Scientist: Which surface of the target, dihydrofolate reductase from Ichthyocystis, does this 65-residue minibinder cover?

The target sequence is: MLSMIACCSRNRVIGRDGKIPWRLPADLSFFKRKTMGSAVLMGRFTWESLGGYILSGRDMVVVTSLPKSMSPSGVNFVSSPEDAVILVNGAKPIFIMGGARLYAWGLIYAKDLFLTEIHEDYEGDVVFPALTDSWYECSREEGSEPYFEHKFDFVHYHNRSPLPVCGGRR

The starting binder is: ETGMELVLRRMSRLEEKGKPGFPIMMMAFPDKMEKALEAARRGDKERVEELLDEIEREMERQRRR

Co-folded model of the target and the binder:
């Protein structure tokens, strides 16, 4: 199972200067609930923004051109997102957690997107790509956070036409 | 000051020093952070401090690897 998970502003910002622009504990608790026991797939820039820390209880898979011999303990380097799918080999769910290039790839191949949508504009330099017309909203749940100044929703989108990752075309 | 304000304030101080803050702690050490948030919601500030101190010590150990 291949999914995407993200949090974006009303103007689709997901990052600013290598950081998350907001402090939203409810979203990070949601991230934990969805990803615990799974593989998390990220690009090199996203991995570096984590400061070298391992996400406890998740298998870390990083798409990078760096050789596998350079991967730190607890991190799996792969050369492509397709190789990440092969590496996991159906043993557990895969959640794409960024950045924008991997989300764009995921719009073609993932079955599900869990997108937290904040109802306010933020300044930022990385955005979540526009959904293609194969994606539709399955559900929407209003979020709650007493110390957060804006409304937000947990939204689940489903891809009705995901392409096979390693099928008849590469 | 509420227990949640204590958590957020302490994370801000780490970020001002260039150290990992709230998002990284939540993502990397989710079980202890969830316990810290639970303690914060019930007003147990002493327990919040203990859990955040434990997380910081674990972060220092991981950083040395």
């Amino acid at each position: 199972m291949l999914s995407m998970i993200a949090c974006c502003s009303r103007n689709r910002v997901i990052g600013r200067d290598g950081k998350i622009p907001w402090r939203l504990p409810a979203d990070l608790s949601f991230f934990k609930r969805k990803t615990m026991g799974s593989a998390v797939l990220m690009g090199r820039f996203t991995w570096e923004s984590l400061g070298g820390y391992i996400l406890s209880g998740r298998d870390m898979v990083v798409v990078t051109s760096l050789p596998k011999s350079m991967s730190p303990s607890g991190v799996n380097f792969v050369s492509s997102p397709e190789d990440a799918v092969i590496l996991v080999n159906g043993a557990k769910p895969i959640f794409i957690m960024g950045g924008a290039r991997l989300y764009a790839w995921g719009l073609i191949y993932a079955k599900d997107l869990f997108l937290t949508e904040i109802h306010e504009d933020y300044e930022g330099d990385v955005v979540f790509p526009a959904l293609t017309d194969s994606w539709y909203e399955c559900s929407r749940e209003e979020g709650s956070e007493p110390y957060f100044e804006h409304k937000f929703d947990f939204v689940h989108y489903h891809n009705r036409s995901p392409l096979p990752v390693c099928g008849g075309r590469r | 000051e509420t227990g949640m304000e204590l958590v957020l304030r302490r994370m801000s101080r780490l970020e001002e020093k260039g150290k990992p803050g709230f998002p990284i702690m939540m993502m990397a050490f989710p079980d202890k952070m969830e316990k810290a948030l639970e303690a914060a919601r019930r007003g147990d500030k002493e327990r919040v401090e203990e859990l955040l101190d434990e997380i910081e010590r674990e972060m220092e150990r991981q950083r040395r690897r």

Colleague: It covers the target helix bearing Pro25, Leu28, Phe31 and Lys32, and the stretch from Leu50 through Tyr53 to Arg58. It also reaches target Arg23 and Tyr147. All the structures and outcomes here are computed, with no binding measurements behind them.

Scientist: Let's compare each candidate with the best design so far, the reference. What does the mutation S12A do?

Colleague: It ranks about level with the start. Ser12, in the binder's first helix, hydrogen-bonds to target Arg23, while alanine has no stable contact. That bond appears dispensable, and the starting design remains the reference.

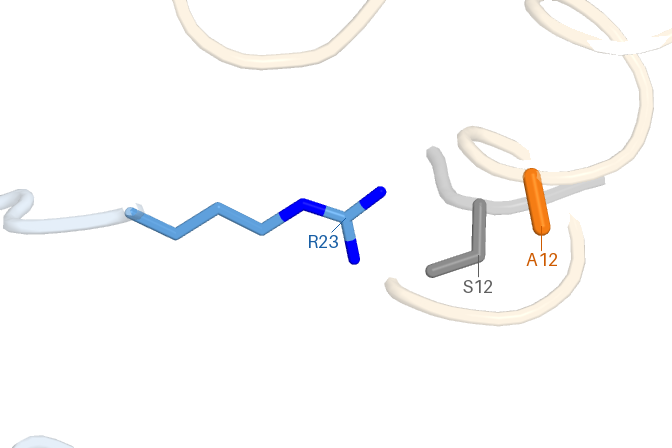
S12A is shown near target Arg23, with the old side chain gray, the new one orange and target residues blue. Dashes in these pictures mark polar contacts in a single prediction; the text counts only contacts that most of the models share.

Scientist: What about R63V, in the fourth helix?

Colleague: It is predicted to be tolerated, without benefit. Binder Arg63 only grazes target Tyr53, whereas valine packs against it. A nonpolar side chain suits an aromatic neighbor, but this added contact is not enough to replace the reference.

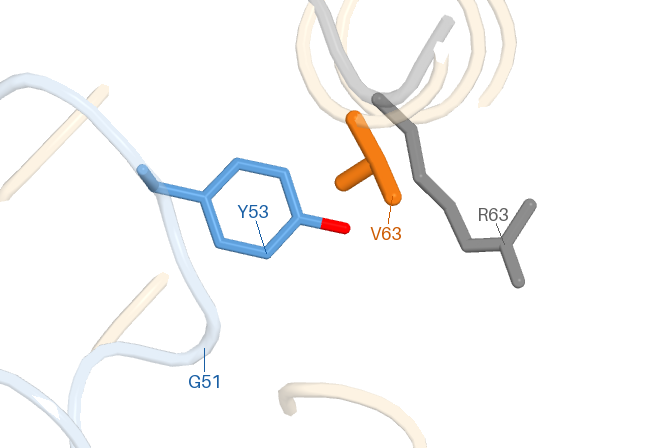
R63V is shown with target Gly51 and Tyr53.

Scientist: And M26F, in the second helix?

Colleague: That candidate is expected to be a much stronger binder, and it becomes the reference. Binder Met26 rests against target Leu28, while phenylalanine reaches both Leu28 and Pro25. Nearby, binder Phe22 gains contact with target Arg23 and Leu24, and binder Pro23 with Leu28. The broad, rigid ring probably covers this nonpolar part of the target helix better than flexible methionine does.

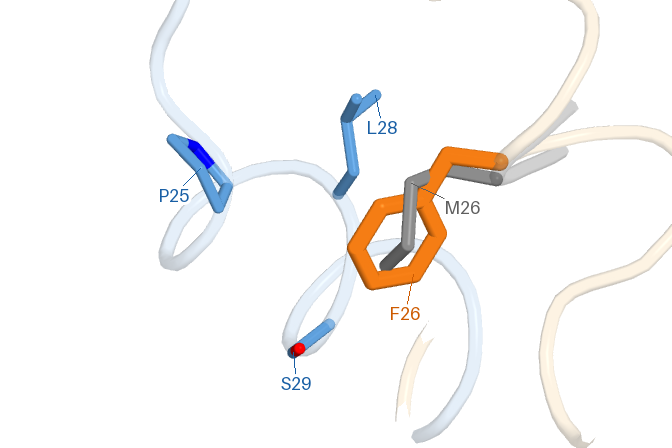
M26F is shown with target Pro25, Leu28 and Ser29.

Scientist: With Phe26 in place, how does P20S fare?

Colleague: It ranks lower and is set aside. Pro20, in the loop after the binder's first helix, lies against target Tyr53. Serine merely brushes Tyr53 and Gly51, and binder Phe22 loses target Leu24. In this setting, serine seems to give up proline's packing and rigidity without getting anything back.

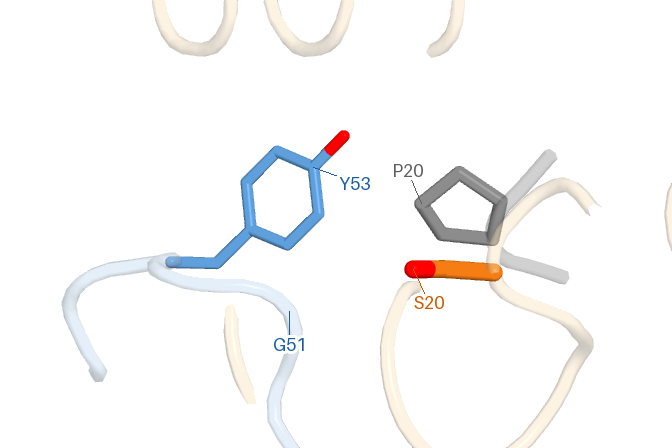
P20S is shown with target Gly51 and Tyr53.

Scientist: What happens with L8T, F26Y and E34V together?

Colleague: They are predicted to be very damaging, and no reliable bound arrangement emerges. In the reference, binder Leu8 hardly meets target Arg23, Phe26 covers target Pro25 and Leu28, and Glu34 in the third helix bonds to target Ser29 and Lys32. Valine cannot make those polar bonds, and tyrosine brings a hydroxyl to a nonpolar patch. Either could matter, but the effects cannot be separated.

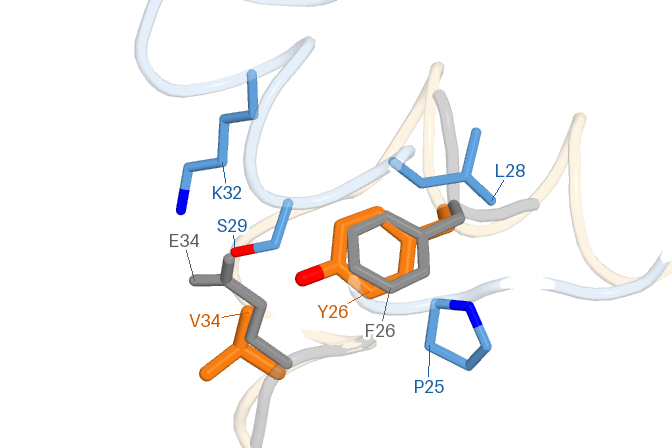
F26Y and E34V are shown with target Pro25, Leu28, Ser29 and Lys32.

Scientist: How does S12A do on the Phe26 reference?

Colleague: Again, it is expected neither to help nor to hurt. The hydrogen bond to target Arg23 gives way to a glancing contact, supporting the idea that the serine hydroxyl contributes little. The reference keeps Ser12.

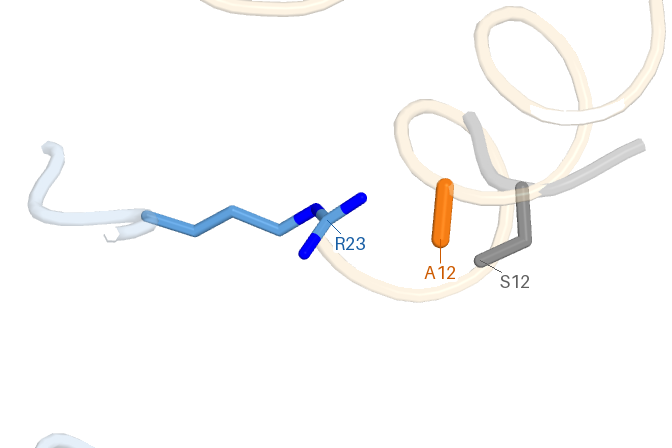
S12A is shown beside target Arg23.

Scientist: What about K19F, in the binder's loop?

Colleague: It is predicted to be advantageous and is carried forward. Lys19 has no lasting target contact, and phenylalanine only skims target Tyr53. Binder Met59 gains a backbone hydrogen bond to that tyrosine, while some packing disappears elsewhere, including that of binder Ile24 against Tyr53. These contacts do not clearly explain the gain.

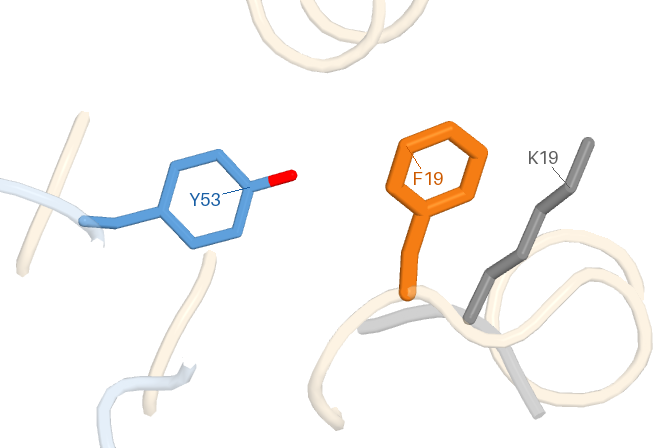
K19F is shown with target Tyr53.

Scientist: And the combination of R13E, L14F and P20S?

Colleague: This candidate ranks higher and becomes the reference, with a shift in how the binder sits. In its first helix, position 13 makes no stable target contact before or after, but Phe14 packs against target Tyr53, which Leu14 does not. Binder Ser20 trades proline's Tyr53 contact for hydrogen bonds to the backbone of target Ser49 and Leu50.

The neighboring loop residues change partners too. Binder Gly21 bonds backbone to backbone with target Ile20 and Ser49, and binder Phe22 leaves target Arg23, Pro25 and Leu28 while gaining Ile20. P20S alone is expected to hurt in the earlier setting, so perhaps Phe14 now takes over Tyr53 and frees the loop to bond elsewhere. No single mutation can take the credit.

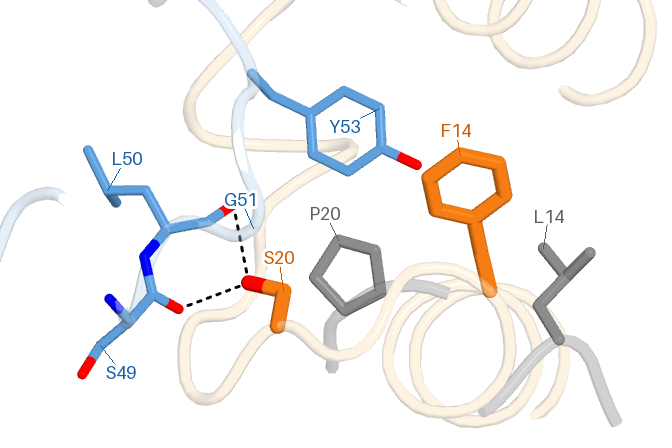
P20S and L14F are shown with target Ser49, Leu50, Gly51 and Tyr53.

Scientist: What comes of G18A, F19Q and A28K?

Colleague: Together they are predicted to be tolerated, with no real gain, so the reference stands. Binder position 18 still grazes target Gly51 and Tyr53, and Gln19 loses phenylalanine's faint contacts. Lys28, in the binder's second helix, retains the backbone bonds to target Ser56, lies against Tyr53 and bonds to the Ile54 backbone. Binder Arg41 also gains a salt bridge with target Glu145. Losses elsewhere, including binder Ser20's bond to target Leu50, may offset these additions.

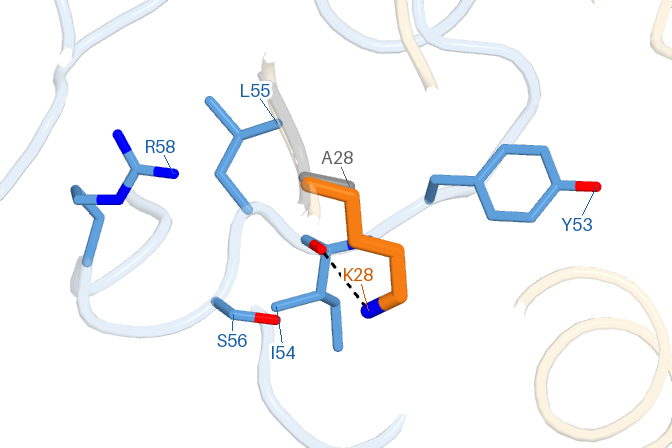
A28K is shown with target Tyr53, Ile54, Leu55, Ser56 and Arg58.

Scientist: How about E34D?

Colleague: That mutation is expected to hurt, so the binder keeps Glu34. Both acids hydrogen-bond to target Ser29 and form a salt bridge with Lys32, so the contacts alone don't account for the drop. Aspartate is one carbon shorter and may reach the same partners with poorer geometry.

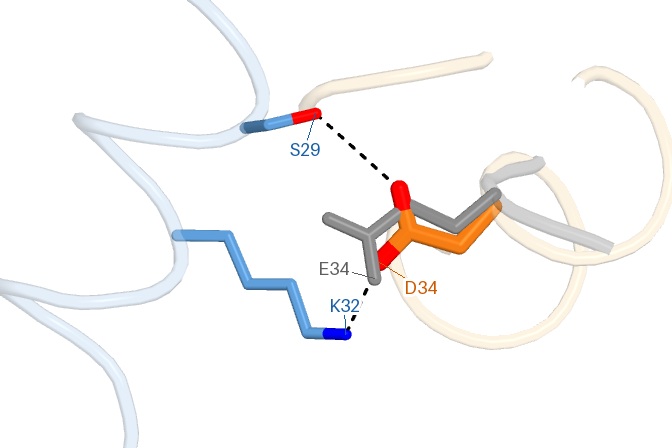
E34D is shown with target Ser29 and Lys32.

Scientist: And E15D, in the first helix?

Colleague: The result is expected to be a much weaker binder. The salt bridge with target Arg23 survives, but binder Phe14 loses target Tyr53, and binder Ser20 loses its bonds to target Ser49 and Leu50. Binder Phe22 returns to target Pro25 and Leu28. Holding Arg23 with a shorter side chain may draw the binder away from its more favorable contacts.

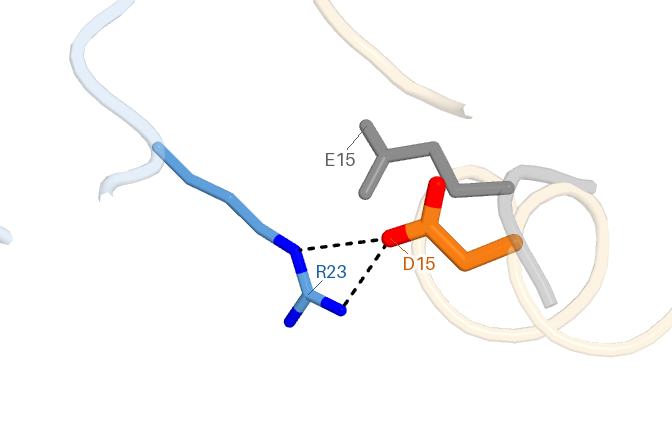
E15D is shown with target Arg23, with the old binder laid onto the new pose.

Scientist: What do M4F, F22G and P30Y do?

Colleague: They rank far lower, and the binder cannot be placed with confidence. In the reference, binder Met4 meets target Tyr147, Phe22 nestles among target Ile20, Thr46, Ser49 and Leu50, and Pro30 in the third helix lies against target Lys32 and Met36. Glycine removes the loop's aromatic anchor, while the new rings may crowd their sites. Any of these changes could contribute.

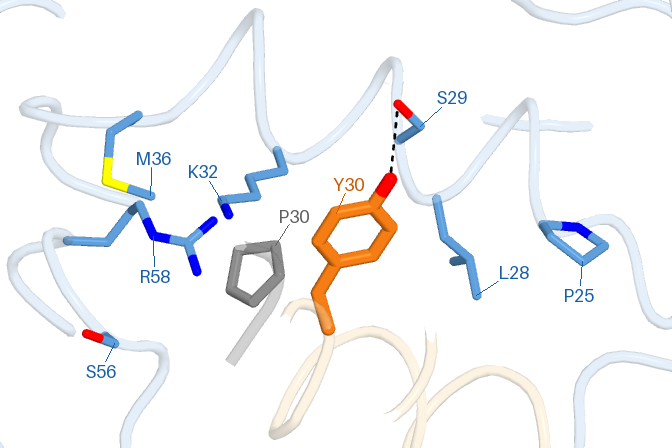
P30Y is shown with nearby target residues, including Lys32 and Met36.

Scientist: What about Q62Y, in the fourth helix?

Colleague: It is expected to hurt badly. Binder Gln62 touches target Ile54 and hydrogen-bonds to its backbone. Tyrosine spreads over target Gly52, Tyr53 and Ile54 but lacks that bond. The binder shifts, separating its Phe14 from Tyr53 and breaking bonds from its Ser20 to target Leu50 and its Gly21 to target Ile20. Accommodating the ring seems to cost more than the new packing returns.

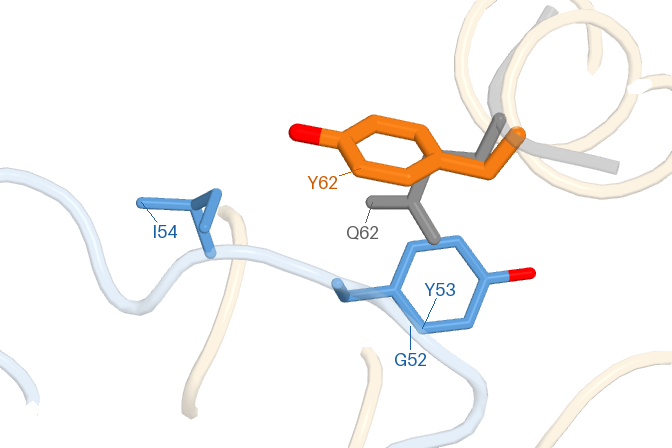
Q62Y is shown with target Gly52, Tyr53 and Ile54, with the old binder laid onto the new pose.

Scientist: How does A28Y compare with the reference?

Colleague: It is predicted to be severely damaging, leaving no trustworthy model of the complex. Binder Ala28 uses its backbone to bond to target Ser56. Size alone is an unlikely explanation, since lysine fits here in an earlier combination. A flexible chain can probably bend aside where a rigid ring disrupts the close backbone approach.

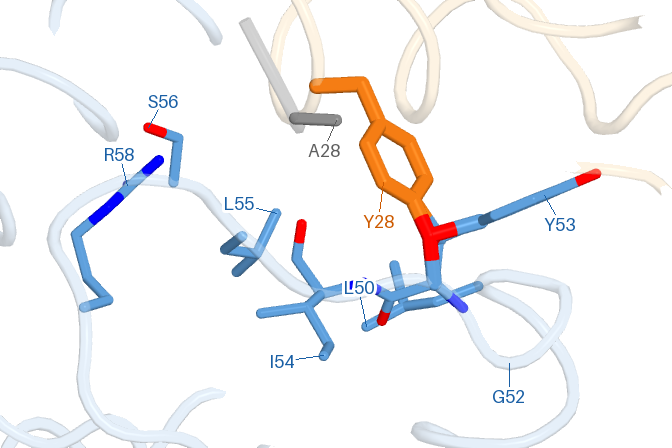
A28Y is shown with nearby target residues, including Tyr53, Ile54 and Ser56.

Scientist: And M4Q, P30K and M59K together?

Colleague: That candidate ranks far lower, with its placement on the target uncertain. In the reference, binder Met4 contacts target Tyr147, Pro30 contacts target Lys32 and Met36, and Met59 contacts target Tyr53. Each mutation makes a nonpolar contact residue polar or charged, and the new Lys30 might be repelled by target Lys32. Their individual shares are unknown.

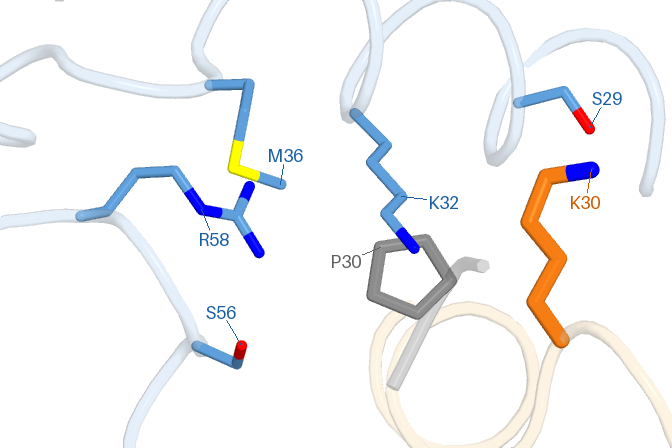
P30K is shown with target Ser29, Lys32, Met36, Ser56 and Arg58.

Scientist: What does I24V do in the second helix?

Colleague: It is expected to make a far weaker binder. Binder Ile24 spans target Leu50 and Tyr53, whereas valine reaches only Leu50. Binder Phe14 also loses Tyr53, and binder Ser20 rests against that tyrosine instead of bonding to target Ser49 and Leu50. Isoleucine's extra methyl group may support the arrangement of the whole neighboring loop.

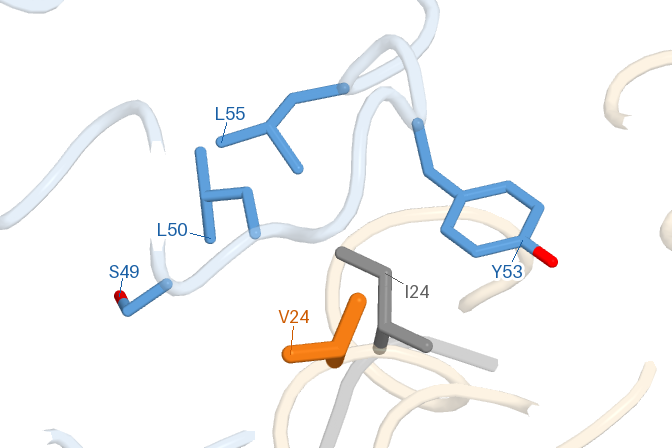
I24V is shown with target Ser49, Leu50, Tyr53 and Leu55.

Scientist: How do F26Y, F29N and E34T fare?

Colleague: They are predicted to be highly damaging, and no dependable binding mode appears. In the reference, binder Phe26 covers target Pro25, Leu28 and Ser29, the loop residue Phe29 lightly meets target Ser56, and Glu34 bonds to target Ser29 and Lys32. Threonine lacks glutamate's charge and reach, which could be costly. Both candidates containing F26Y also replace Glu34, so tyrosine's own effect is unresolved.

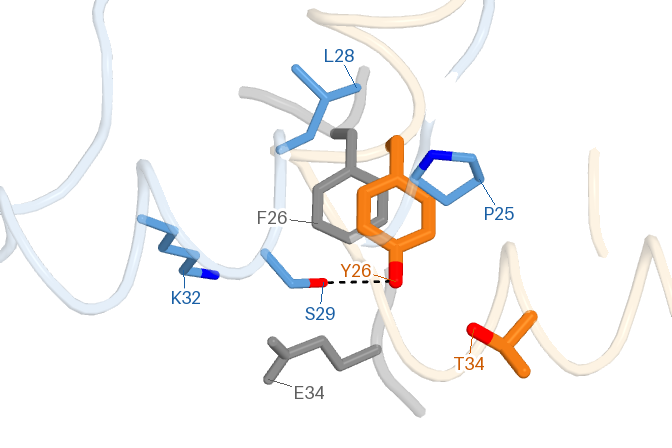
F26Y and E34T are shown with target Pro25, Leu28, Ser29 and Lys32.

Scientist: Which design ranks highest overall?

Colleague: The one carrying R13E, L14F, K19F, P20S and M26F. It is expected to be a much stronger binder than the start, and its interface is modelled with confidence.

Its sequence is: ETGMELVLRRMSEFEEKGFSGFPIMFMAFPDKMEKALEAARRGDKERVEELLDEIEREMERQRRR

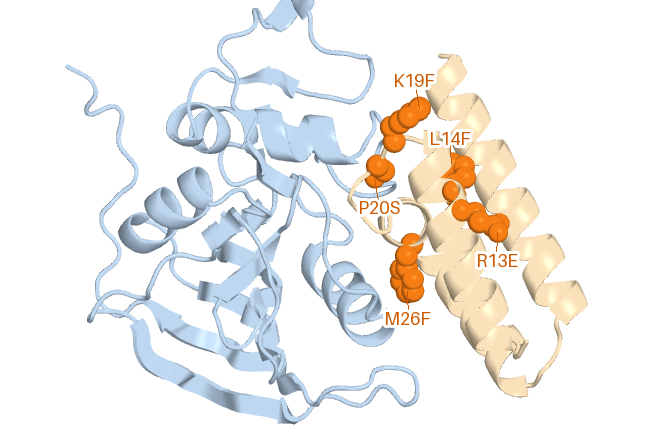
The whole final complex is shown with the target pale blue, the binder pale orange and the side chains that differ from the start as orange spheres.

Scientist: So what does this target want from a binder?

Colleague: The predictions favor well-fitted nonpolar side chains, most clearly phenylalanine at binder position 26 against target Pro25 and Leu28, and isoleucine at 24 across target Leu50 and Tyr53. They also favor binder Phe14 on Tyr53 together with a loop whose Ser20 and Gly21 bond to the target backbone while its Phe22 packs beside them, though that evidence comes from combined mutations. Binder Phe19 is expected to help for unclear reasons.

Among the binder's polar residues, they favor the full reach of glutamate at 15 for target Arg23 and at 34 for target Ser29 and Lys32, plus glutamine at 62 for the target's Ile54 backbone. Binder positions 12 and 63 look more forgiving, at least in the early designs.

The predictions argue against shortening the binder's Glu15, Glu34 or Ile24, placing tyrosine at 28 or 62, or replacing several packing residues at once. They favor added contact only where the surrounding packing and backbone bonds are preserved or compensated.